Student: The target is a bacterial DUF1108 family protein: MYYKTDDVCQKIINVDGFDFRLRVKKRAYSVEIVVLDHEGNSIDGILVSDENDLYTALDILKQSIYEWIGY

The starting antibody Fv, with its heavy chain (HC) and light chain (LC) each numbered sequentially, is: VH: EVQLQQSGPELVKPGASVKMSCKASGYTFDDDIMHWVKQKPGQGLEWIGFIMLEDGVQKYNEKFKGKATLTSDKSSSTAYMELSSLTSKDSAVYYCARDDYTEAGMDYWGQGTTLTVSS VL: DVLMTQTPLSLPVSLGDQASISCRSSQSLLNNDGYNVLEWYLQKPGQSPKLLIYKGSDRASGVPDRFSGSGSGTDFTLKISRVEAEDLGVYYCFQRRYQPKTFGGGTKLEIK

Modelled complex:
């Protein structure tokens, strides 16, 4: 066991005027990051090794957000 | 007890598609990640990708994009992998493996599904 | 892709010997939290792989203490202090720090 089982947080991010939910879940051995639309539908996600990789993960996920918007 | 039961062996012709399953039991199938791994006869292991079971989000090894499609069904506690446009190079044993967020690594593996692609 | 190089490819031993298996990665597996994102798996003949070691050095549940993992960054070692018959099979290292996740080529532990 690496950490507590219920270590999830969400925050709203705004990309180009659209709100999205960013759900960050600490897993025992990785960090799960999922982007959701305003209705709670999953757009994309990624697994990284730690929370300090979050900025890199957001850059990757923003490509999927732009595609969802219609760019 | 945690078990991952994979579907039985498949014998298919080149050009066809196959969909294999991995049914979970003995735990709550909710926010685990399911990995898929390929092993050609007499060779090593190759990571295909994973699916986040809660959300249906998939990530793939680039080598398998367009070849493999990962899906899941929470109501049946089953993960699926579809392989398309089959060739003899796809003949292998395919494993599903659980990545539970409270445990380390891929702690439970299915027994494997043998795929043979033959004309 | 992170290249995972295992040596030796085959390791013949007598029962009771110490065995040592090496895994080297083309990029550092030490993450920003200070642990190595490296696992060891054993695949016994006719079986699915089984997790032995995670974080480079931590034993998985139920794994005997004769198995130990060491190393950091790019160089890792799995040691078996006294080889038993049930330890025979192919050992794989696996990195999950970088996409795609990659296995080493395997090391076959077999009777001399």
């Amino acid at each position: 066991m690496y950490y507590k089982t219920d270590d999830v947080c969400q925050k709203i991010i705004n990309v180009d005027g659209f709100d999205f939910r960013l759900r960050v879940k600490k897993r025992a051995y990785s960090v799960e990051i999922v982007v959701l639309d305003h209705e709670g539908n999953s757009i994309d996600g990624i697994l990284v090794s730690d929370e300090n990789d979050l900025y890199t993960a957001l850059d990757i996920l923003k490509q999927s957000i732009y595609e969802w918007i219609g760019y | 007890e945690v078990q991952l039961q994979q579907s039985g062996p498949e014998l298919v012709k080149p050009g066809a598609s196959v969909k294999m399953s991995c049914k979970a039991s003995g735990y709550t199938f909710d926010d685990d990640i399911m990995h898929w791994v390929k092993q050609k006869p007499g060779q090593g292991l190759e990571w295909i990708g994973f699916i986040m079971l809660e959300d249906g989000v998939q990530k793939y090894n680039e080598k398998f994009k367009g070849k493999a499609t990962l899906t899941s069904d929470k109501s049946s506690s089953t993960a699926y992998m579809e392989l398309s446009s089959l060739t003899s190079k796809d003949s292998a044993v395919y494993y599903c493996a659980r990545d539970d967020y409270t445990e380390a690594g891929m702690d439970y593996w299915g027994q494997g599904t043998t795929l043979t692609v033959s004309s | 892709d992170v290249l995972m190089t295992q040596t030796p490819l085959s390791l013949p031993v007598s029962l009771g010997d110490q065995a040592s298996i090496s895994c080297r990665s083309s990029q550092s597996l030490l993450n920003n939290d200070g642990y190595n994102v490296l696992e060891w798996y054993l695949q016994k003949p006719g079986q699915s792989p089984k997790l032995l070691i995670y974080k480079g050095s931590d034993r998985a549940s139920g794994v005997p203490d004769r198995f130990s993992g060491s190393g950091s960054g790019t160089d890792f070692t799995l040691k078996i202090s006294r080889v038993e018959a049930e330890d025979l099979g192919v050992y794989y290292c696996f990195q999950r720090r970088y996409q795609p996740k990659t296995f080493g080529g395997g090391t076959k532990l077999e009777i001399k």

Tutor: Everything said here about structure and binding comes from computation, not measurement.

Student: Does HC Ala104Asp + LC Asn32Ser + LC Tyr35Asn strengthen binding?

Tutor: Yes, it is predicted to. The starting Fv has no reliable placement, whereas this variant settles against the target's loops. HC Asp104 lies against target Ala28 and Tyr29, hydrogen-bonding to the backbone of Tyr29 and Ser30 and to the Ser30 side chain. LC Ser32 hydrogen-bonds to target Asp50, and LC Asn35 rests on target Tyr29. The edits share the credit, and this becomes the reference, the design that further edits build on.

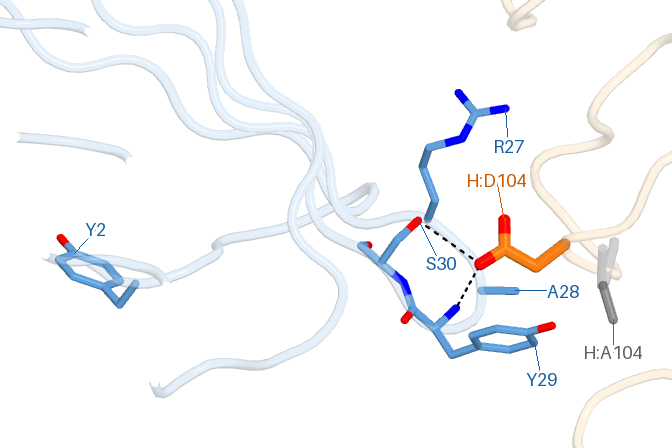
HC Ala104Asp beside target Arg27 to Ser30, with the old side chain gray, the new one orange and target residues blue. These views use one predicted model apiece and draw its polar contacts as dashes; the discussion ignores those that don't recur across predictions.

Student: Would you expect LC Ser32Val + LC Leu38Ser + LC Glu39Tyr to loosen the hold?

Tutor: Yes, sharply: the prediction no longer places the Fv reliably. Valine lacks the hydroxyl that LC Ser32 offers target Asp50, and tyrosine replaces the LC Glu39 carboxylate that hydrogen-bonds to target Tyr29, a residue LC Leu38 only grazes. Either polar loss could matter. The reference stays.

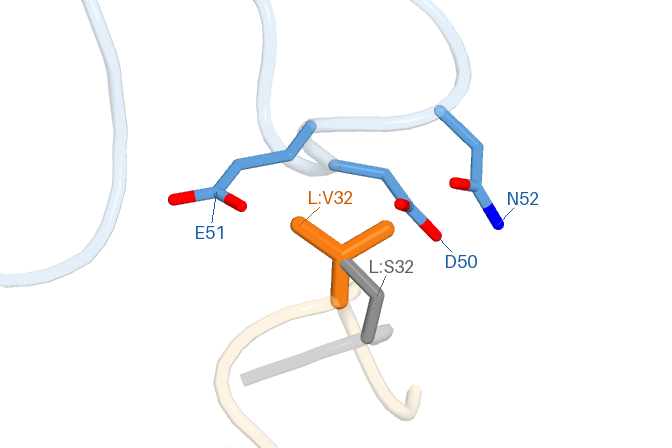
LC Ser32Val, overlaid on the reference pose, near target Asp50, Glu51 and Asn52.

Student: What happens with HC Asp55Thr + LC Asp33Glu + LC Asn35Leu?

Tutor: Predicted binding deteriorates badly, leaving no dependable pose. In the reference, HC Asp55 forms a salt bridge with target Arg23 and contacts Val34 and Ser42; short, neutral threonine may be unable to engage that arginine. LC Glu33 keeps a negative charge at a position near target Glu51, and leucine replaces the amide resting on target Tyr29. The effects can't be separated.

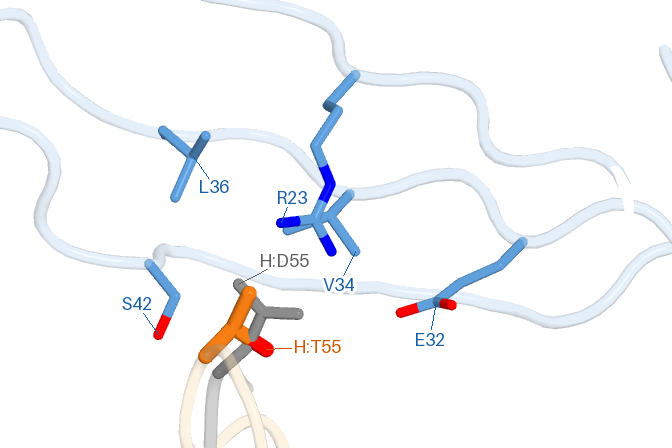
HC Asp55Thr among target Arg23, Glu32, Val34 and Ser42.

Student: What's HC Glu103Ile + LC Leu38Val likely to do?

Tutor: Likely enhance binding, so both carry forward. HC 103, in CDR-H3, only brushes target Ala28 and Tyr29 before and after, while LC 38 loses its faint touch on Tyr29. Elsewhere, HC Ile33 meets target Glu32 and HC Met52 meets target Leu47, but several LC contacts with target Tyr29 disappear. The edited residues' own contacts don't explain the gain.

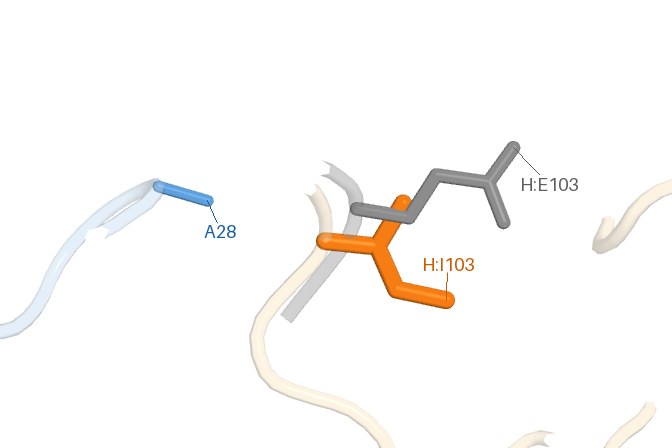
HC Glu103Ile next to target Ala28.

Student: Does HC Asp99Ser + LC Ser32Lys + LC Asp33Glu strengthen binding?

Tutor: No, modelled binding gets weaker. HC Ser99 still hydrogen-bonds to target Arg27, but aspartate's salt bridge is gone. LC Lys32 keeps the backbone bond to target Asp50, loses the side-chain one and leans on Asn52. LC Glu33 gains a salt bridge with target Lys26, which apparently doesn't compensate.

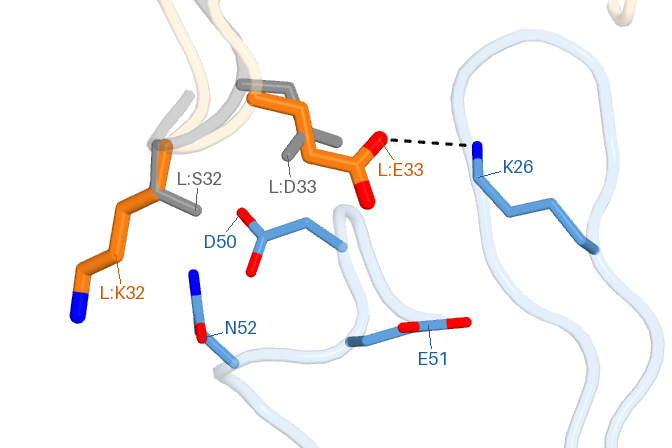
LC Ser32Lys + LC Asp33Glu with target Lys26, Asp50, Glu51 and Asn52.

Student: Would you expect HC Asp104Gly + LC Asp33Ala to loosen the hold?

Tutor: Yes, it loosens in the prediction. In the reference, HC Asp104 pairs with target Arg27 and hydrogen-bonds along the Ala28 to Ser30 loop. Glycine merely grazes Ala28, and HC Asp99 loses target Arg27 too. LC Ala33 removes a like charge near target Glu51, but that relief seems too small to offset these losses.

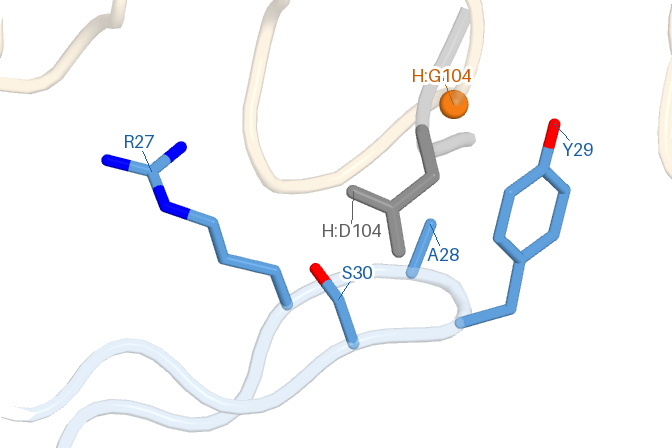
HC Asp104Gly beside target Arg27, Ala28, Tyr29 and Ser30.

Student: What happens with HC Asp104Val + LC Lys55His + LC Arg96Val?

Tutor: Binding probably deteriorates severely, and the computed placement becomes uncertain. Valine at HC 104 offers neither a charge for target Arg27 nor side-chain acceptors for the loop's backbone. The other edits replace LC Lys55, which lies against target Tyr29, and LC Arg96, which has a backbone hydrogen bond with target Ser49, so they may contribute.

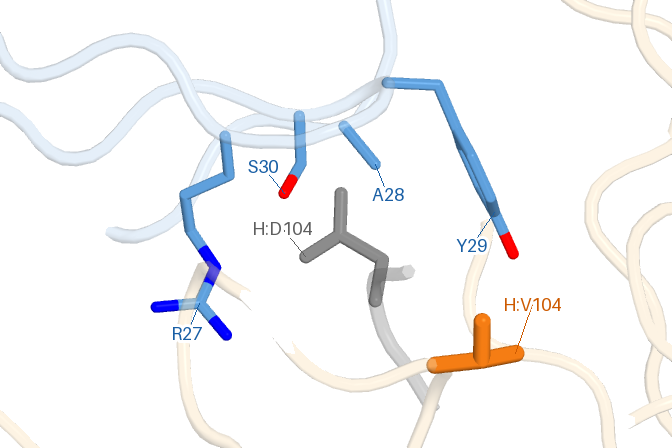
HC Asp104Val, overlaid on the reference pose, with target Arg27 to Ser30.

Student: What's HC Ile103Val + HC Asp104Gln likely to do?

Tutor: Likely diminish binding greatly, with no trustworthy pose. HC Ile103 hardly touches the target, so suspicion falls mainly on 104. Glutamine can hydrogen-bond, but it is longer and neutral. The site formed by target Arg27 and its adjoining loop seems to need a short acid, beyond mere polarity.

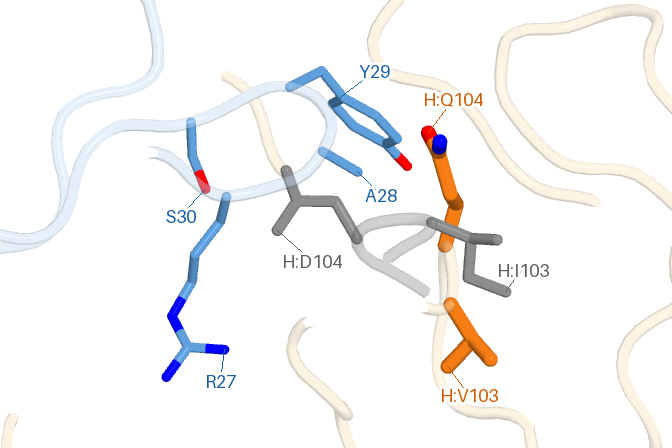
HC Ile103Val + HC Asp104Gln alongside target Arg27 to Ser30.

Student: Does LC Asn31Arg + LC Ser32Arg strengthen binding?

Tutor: No, it is predicted to be much weaker. Although target Asp50 and Glu51 are nearby, neither arginine forms a salt bridge. LC Arg31 trades asparagine's hydrogen bond to the target Ser49 backbone for one to Tyr29, and LC Arg32 leaves target Asp50 for Asn52. Long side chains probably overshoot the partners that short ones in CDR-L1 reach.

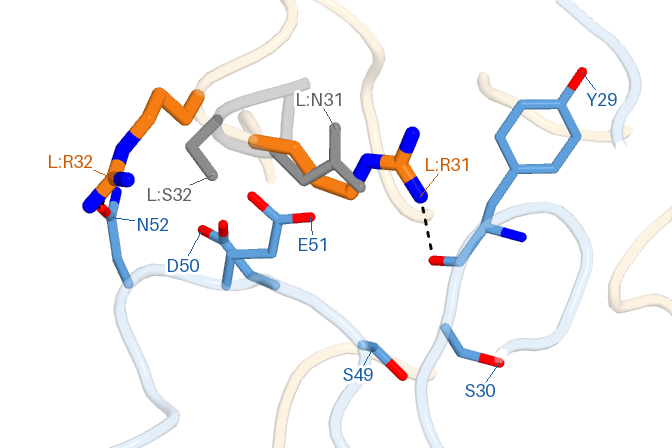
LC Asn31Arg + LC Ser32Arg around target Tyr29, Ser49, Asp50 and Asn52.

Student: Would you expect HC Asp99Glu + LC Ser32Gln to loosen the hold?

Tutor: Yes, the modelled hold loosens. HC Glu99 keeps the charge and the backbone bond to target Arg27, yet loses the salt bridge, suggesting that length matters too. LC Gln32 gives up target Asp50 and only skims Asn52 and Asp53. A new salt bridge from HC Asp31 to target Lys25 doesn't rescue the variant.

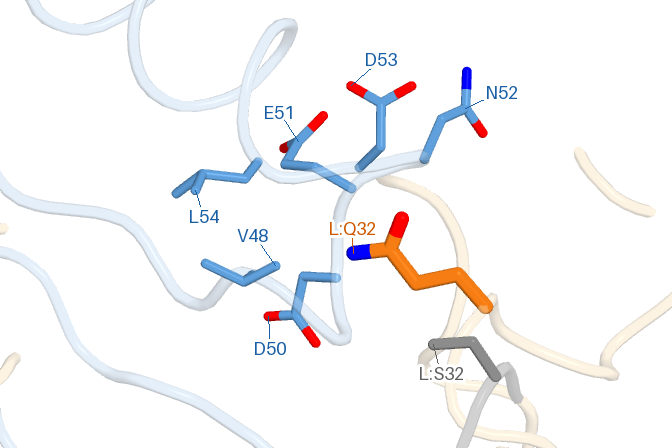
LC Ser32Gln near target Asp50, Asn52 and Asp53.

Student: What happens with HC Phe50Trp + HC Asp55Tyr?

Tutor: Binding probably improves, making this the new reference. Both sit in CDR-H2, facing the target's strands. HC Trp50 extends phenylalanine's contact with target Leu47 to Ile46. HC Tyr55 exchanges the salt bridge with target Arg23 for a hydrogen bond, lies across Arg23, Val34 and Leu36, and removes a negative charge near Glu32. Covering more nonpolar surface plausibly helps, though neither edit is seen alone.

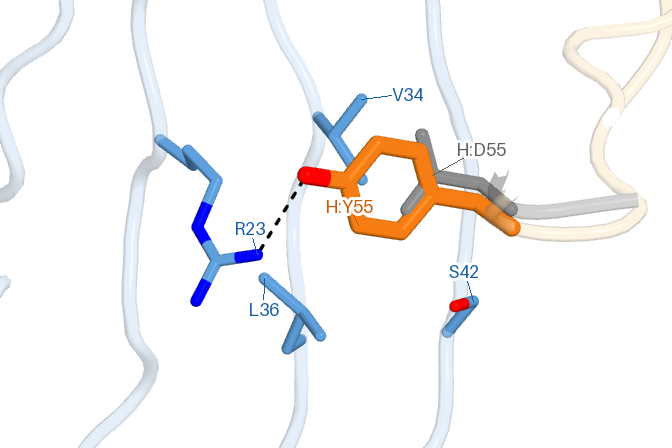
HC Asp55Tyr with target Arg23, Val34, Leu36 and Ser42.

Student: What's HC Val57Met + LC Arg97Lys likely to do?

Tutor: Likely diminish binding a great deal. HC Met57 keeps valine's contacts with target Ser42, Asp44 and Gly45 and adds Val34. LC Lys97 keeps the salt bridge with target Asp50 but loses the backbone bond with Ser49, while HC Trp50 slips off target Ile46. These modest shifts don't fully explain so large a drop.

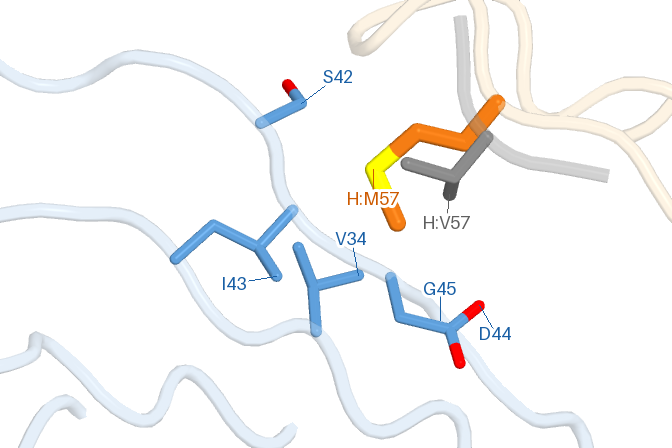
HC Val57Met against target Val34, Ser42, Asp44 and Gly45.

Student: Does LC Asn31Lys + LC Ser32Lys + LC Arg97Thr strengthen binding?

Tutor: No, computed binding is far weaker. All three original residues bond to target Ser49 or Asp50. Now LC Lys31 only brushes that pair, LC Lys32 rests on target Asn52, and LC Thr97 loses both the salt bridge and the backbone bond. Added lysines seem a poor substitute for well-placed hydrogen bonds.

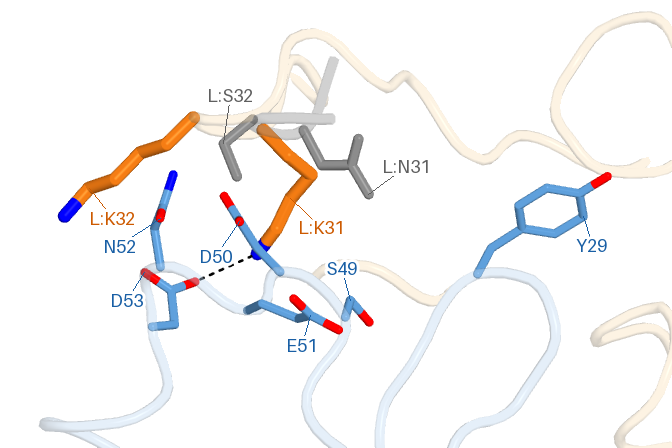
LC Asn31Lys + LC Ser32Lys beside target Ser49 to Asp53.

Student: Would you expect HC Asp99Asn + HC Tyr101Leu to loosen the hold?

Tutor: Yes, the predicted loss is large, and no convincing pose remains. Asparagine resembles HC Asp99 in shape but lacks the charge for target Arg27. Leucine removes the HC Tyr101 ring, which lies along target Lys25 and Arg27 while its backbone bonds to Ala28. Both edits probably undermine the grip on the same arginine.

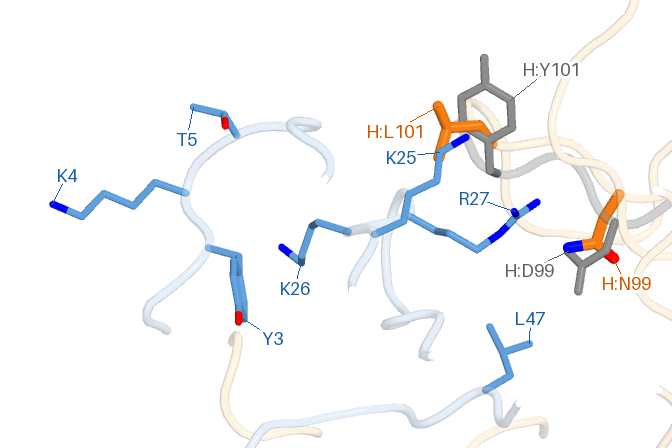
HC Asp99Asn + HC Tyr101Leu near target Lys25, Lys26 and Arg27.

Student: What happens with HC Phe29Tyr + HC Tyr101Trp + HC Asp104Tyr?

Tutor: Binding probably deteriorates drastically, again without a reliable placement. HC Phe29 has no lasting target contact to lose. Tryptophan enlarges the ring beside target Lys25 and Arg27, and tyrosine puts a bulky, neutral group where HC Asp104 fits the loop. Losing that aspartate is a plausible cause, though crowding at 101 may add to it.

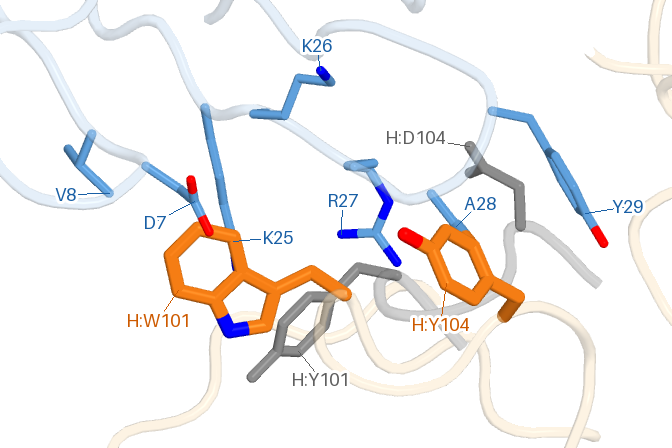
HC Tyr101Trp + HC Asp104Tyr with target Lys25 to Tyr29.

Student: What's HC Met52Ile + LC Arg96Ala + LC Pro100Leu likely to do?

Tutor: Likely enhance binding, and this becomes the reference. HC Ile52 keeps methionine's contact with target Glu32 but drops Val34, Gly45 and Ile46. LC 96 remains peripheral, and LC 100 has no persistent target contact either way. These contacts don't explain the gain. It may be indirect, since HC Asp31 gains a salt bridge with target Arg23 and rests against Lys25, albeit near the like-charged Glu32.

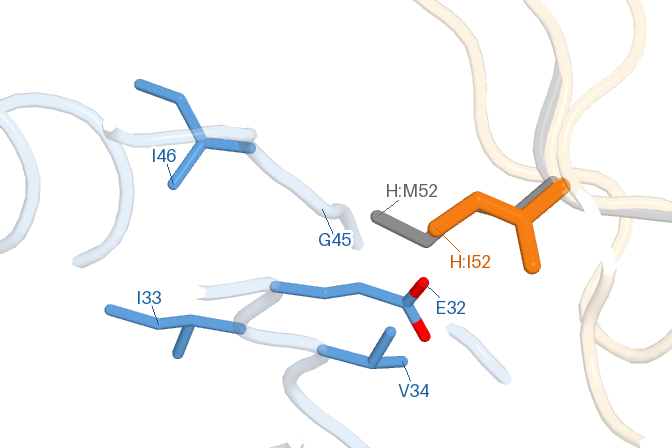
HC Met52Ile near target Glu32, Val34, Gly45 and Ile46.

Student: Does HC Ile33Arg + HC Tyr55Phe + LC Val37Thr strengthen binding?

Tutor: No, it is expected to weaken greatly. HC Arg33 gains a salt bridge with target Glu32 but brings positive charge beside Arg27. HC Phe55 keeps the ring's packing and loses the hydrogen bond to target Arg23, which HC Asp31 also releases. LC Thr37 loses valine's contacts with target Tyr29 and Ser49. Any of these could contribute.

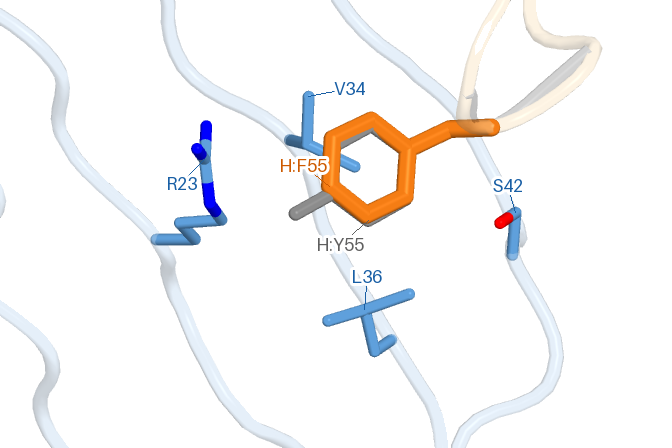
HC Tyr55Phe with target Arg23, Val34, Leu36 and Ser42.

Student: Which design comes out best overall?

Tutor: The current reference, which has a confidently modelled interface and is predicted to bind far better than the start. It carries HC Phe50Trp + Met52Ile + Asp55Tyr + Glu103Ile + Ala104Asp and LC Asn32Ser + Tyr35Asn + Leu38Val + Arg96Ala + Pro100Leu.

Its sequence is: VH: EVQLQQSGPELVKPGASVKMSCKASGYTFDDDIMHWVKQKPGQGLEWIGWIILEYGVQKYNEKFKGKATLTSDKSSSTAYMELSSLTSKDSAVYYCARDDYTIDGMDYWGQGTTLTVSS VL: DVLMTQTPLSLPVSLGDQASISCRSSQSLLNSDGNNVVEWYLQKPGQSPKLLIYKGSDRASGVPDRFSGSGSGTDFTLKISRVEAEDLGVYYCFQARYQLKTFGGGTKLEIK

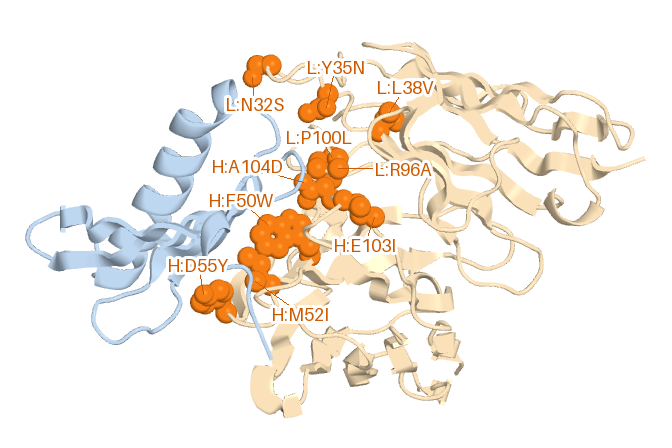
The final complex, with the target pale blue, the binder pale orange and side chains that differ from the start as orange spheres.

Student: So what does this target want from a binder?

Tutor: The predictions favor short acids at HC 99 and 104 around target Arg27, with Asp104 also bonding to the Ala28 to Ser30 loop and HC Tyr101 lying alongside. On the target's strands they favor large aromatics: HC Trp50 over Ile46 and Leu47, and HC Tyr55 over Val34 and Leu36, its hydroxyl available to Arg23. HC Asp31 and Lys59 add salt bridges at target Arg23 and Lys25, and at Asp44, respectively. At target Ser49 and Asp50, they favor small polar residues at LC 31 and 32, supported by LC Arg97.

They disfavor neutralizing or lengthening the CDR-H3 aspartates, putting long basic side chains at LC 31 and 32, and placing positive charge beside target Arg27. Every variant combines edits, so these preferences are inferences, best supported at HC 99, HC 104 and LC 32, where several different replacements all accompany weaker predicted binding.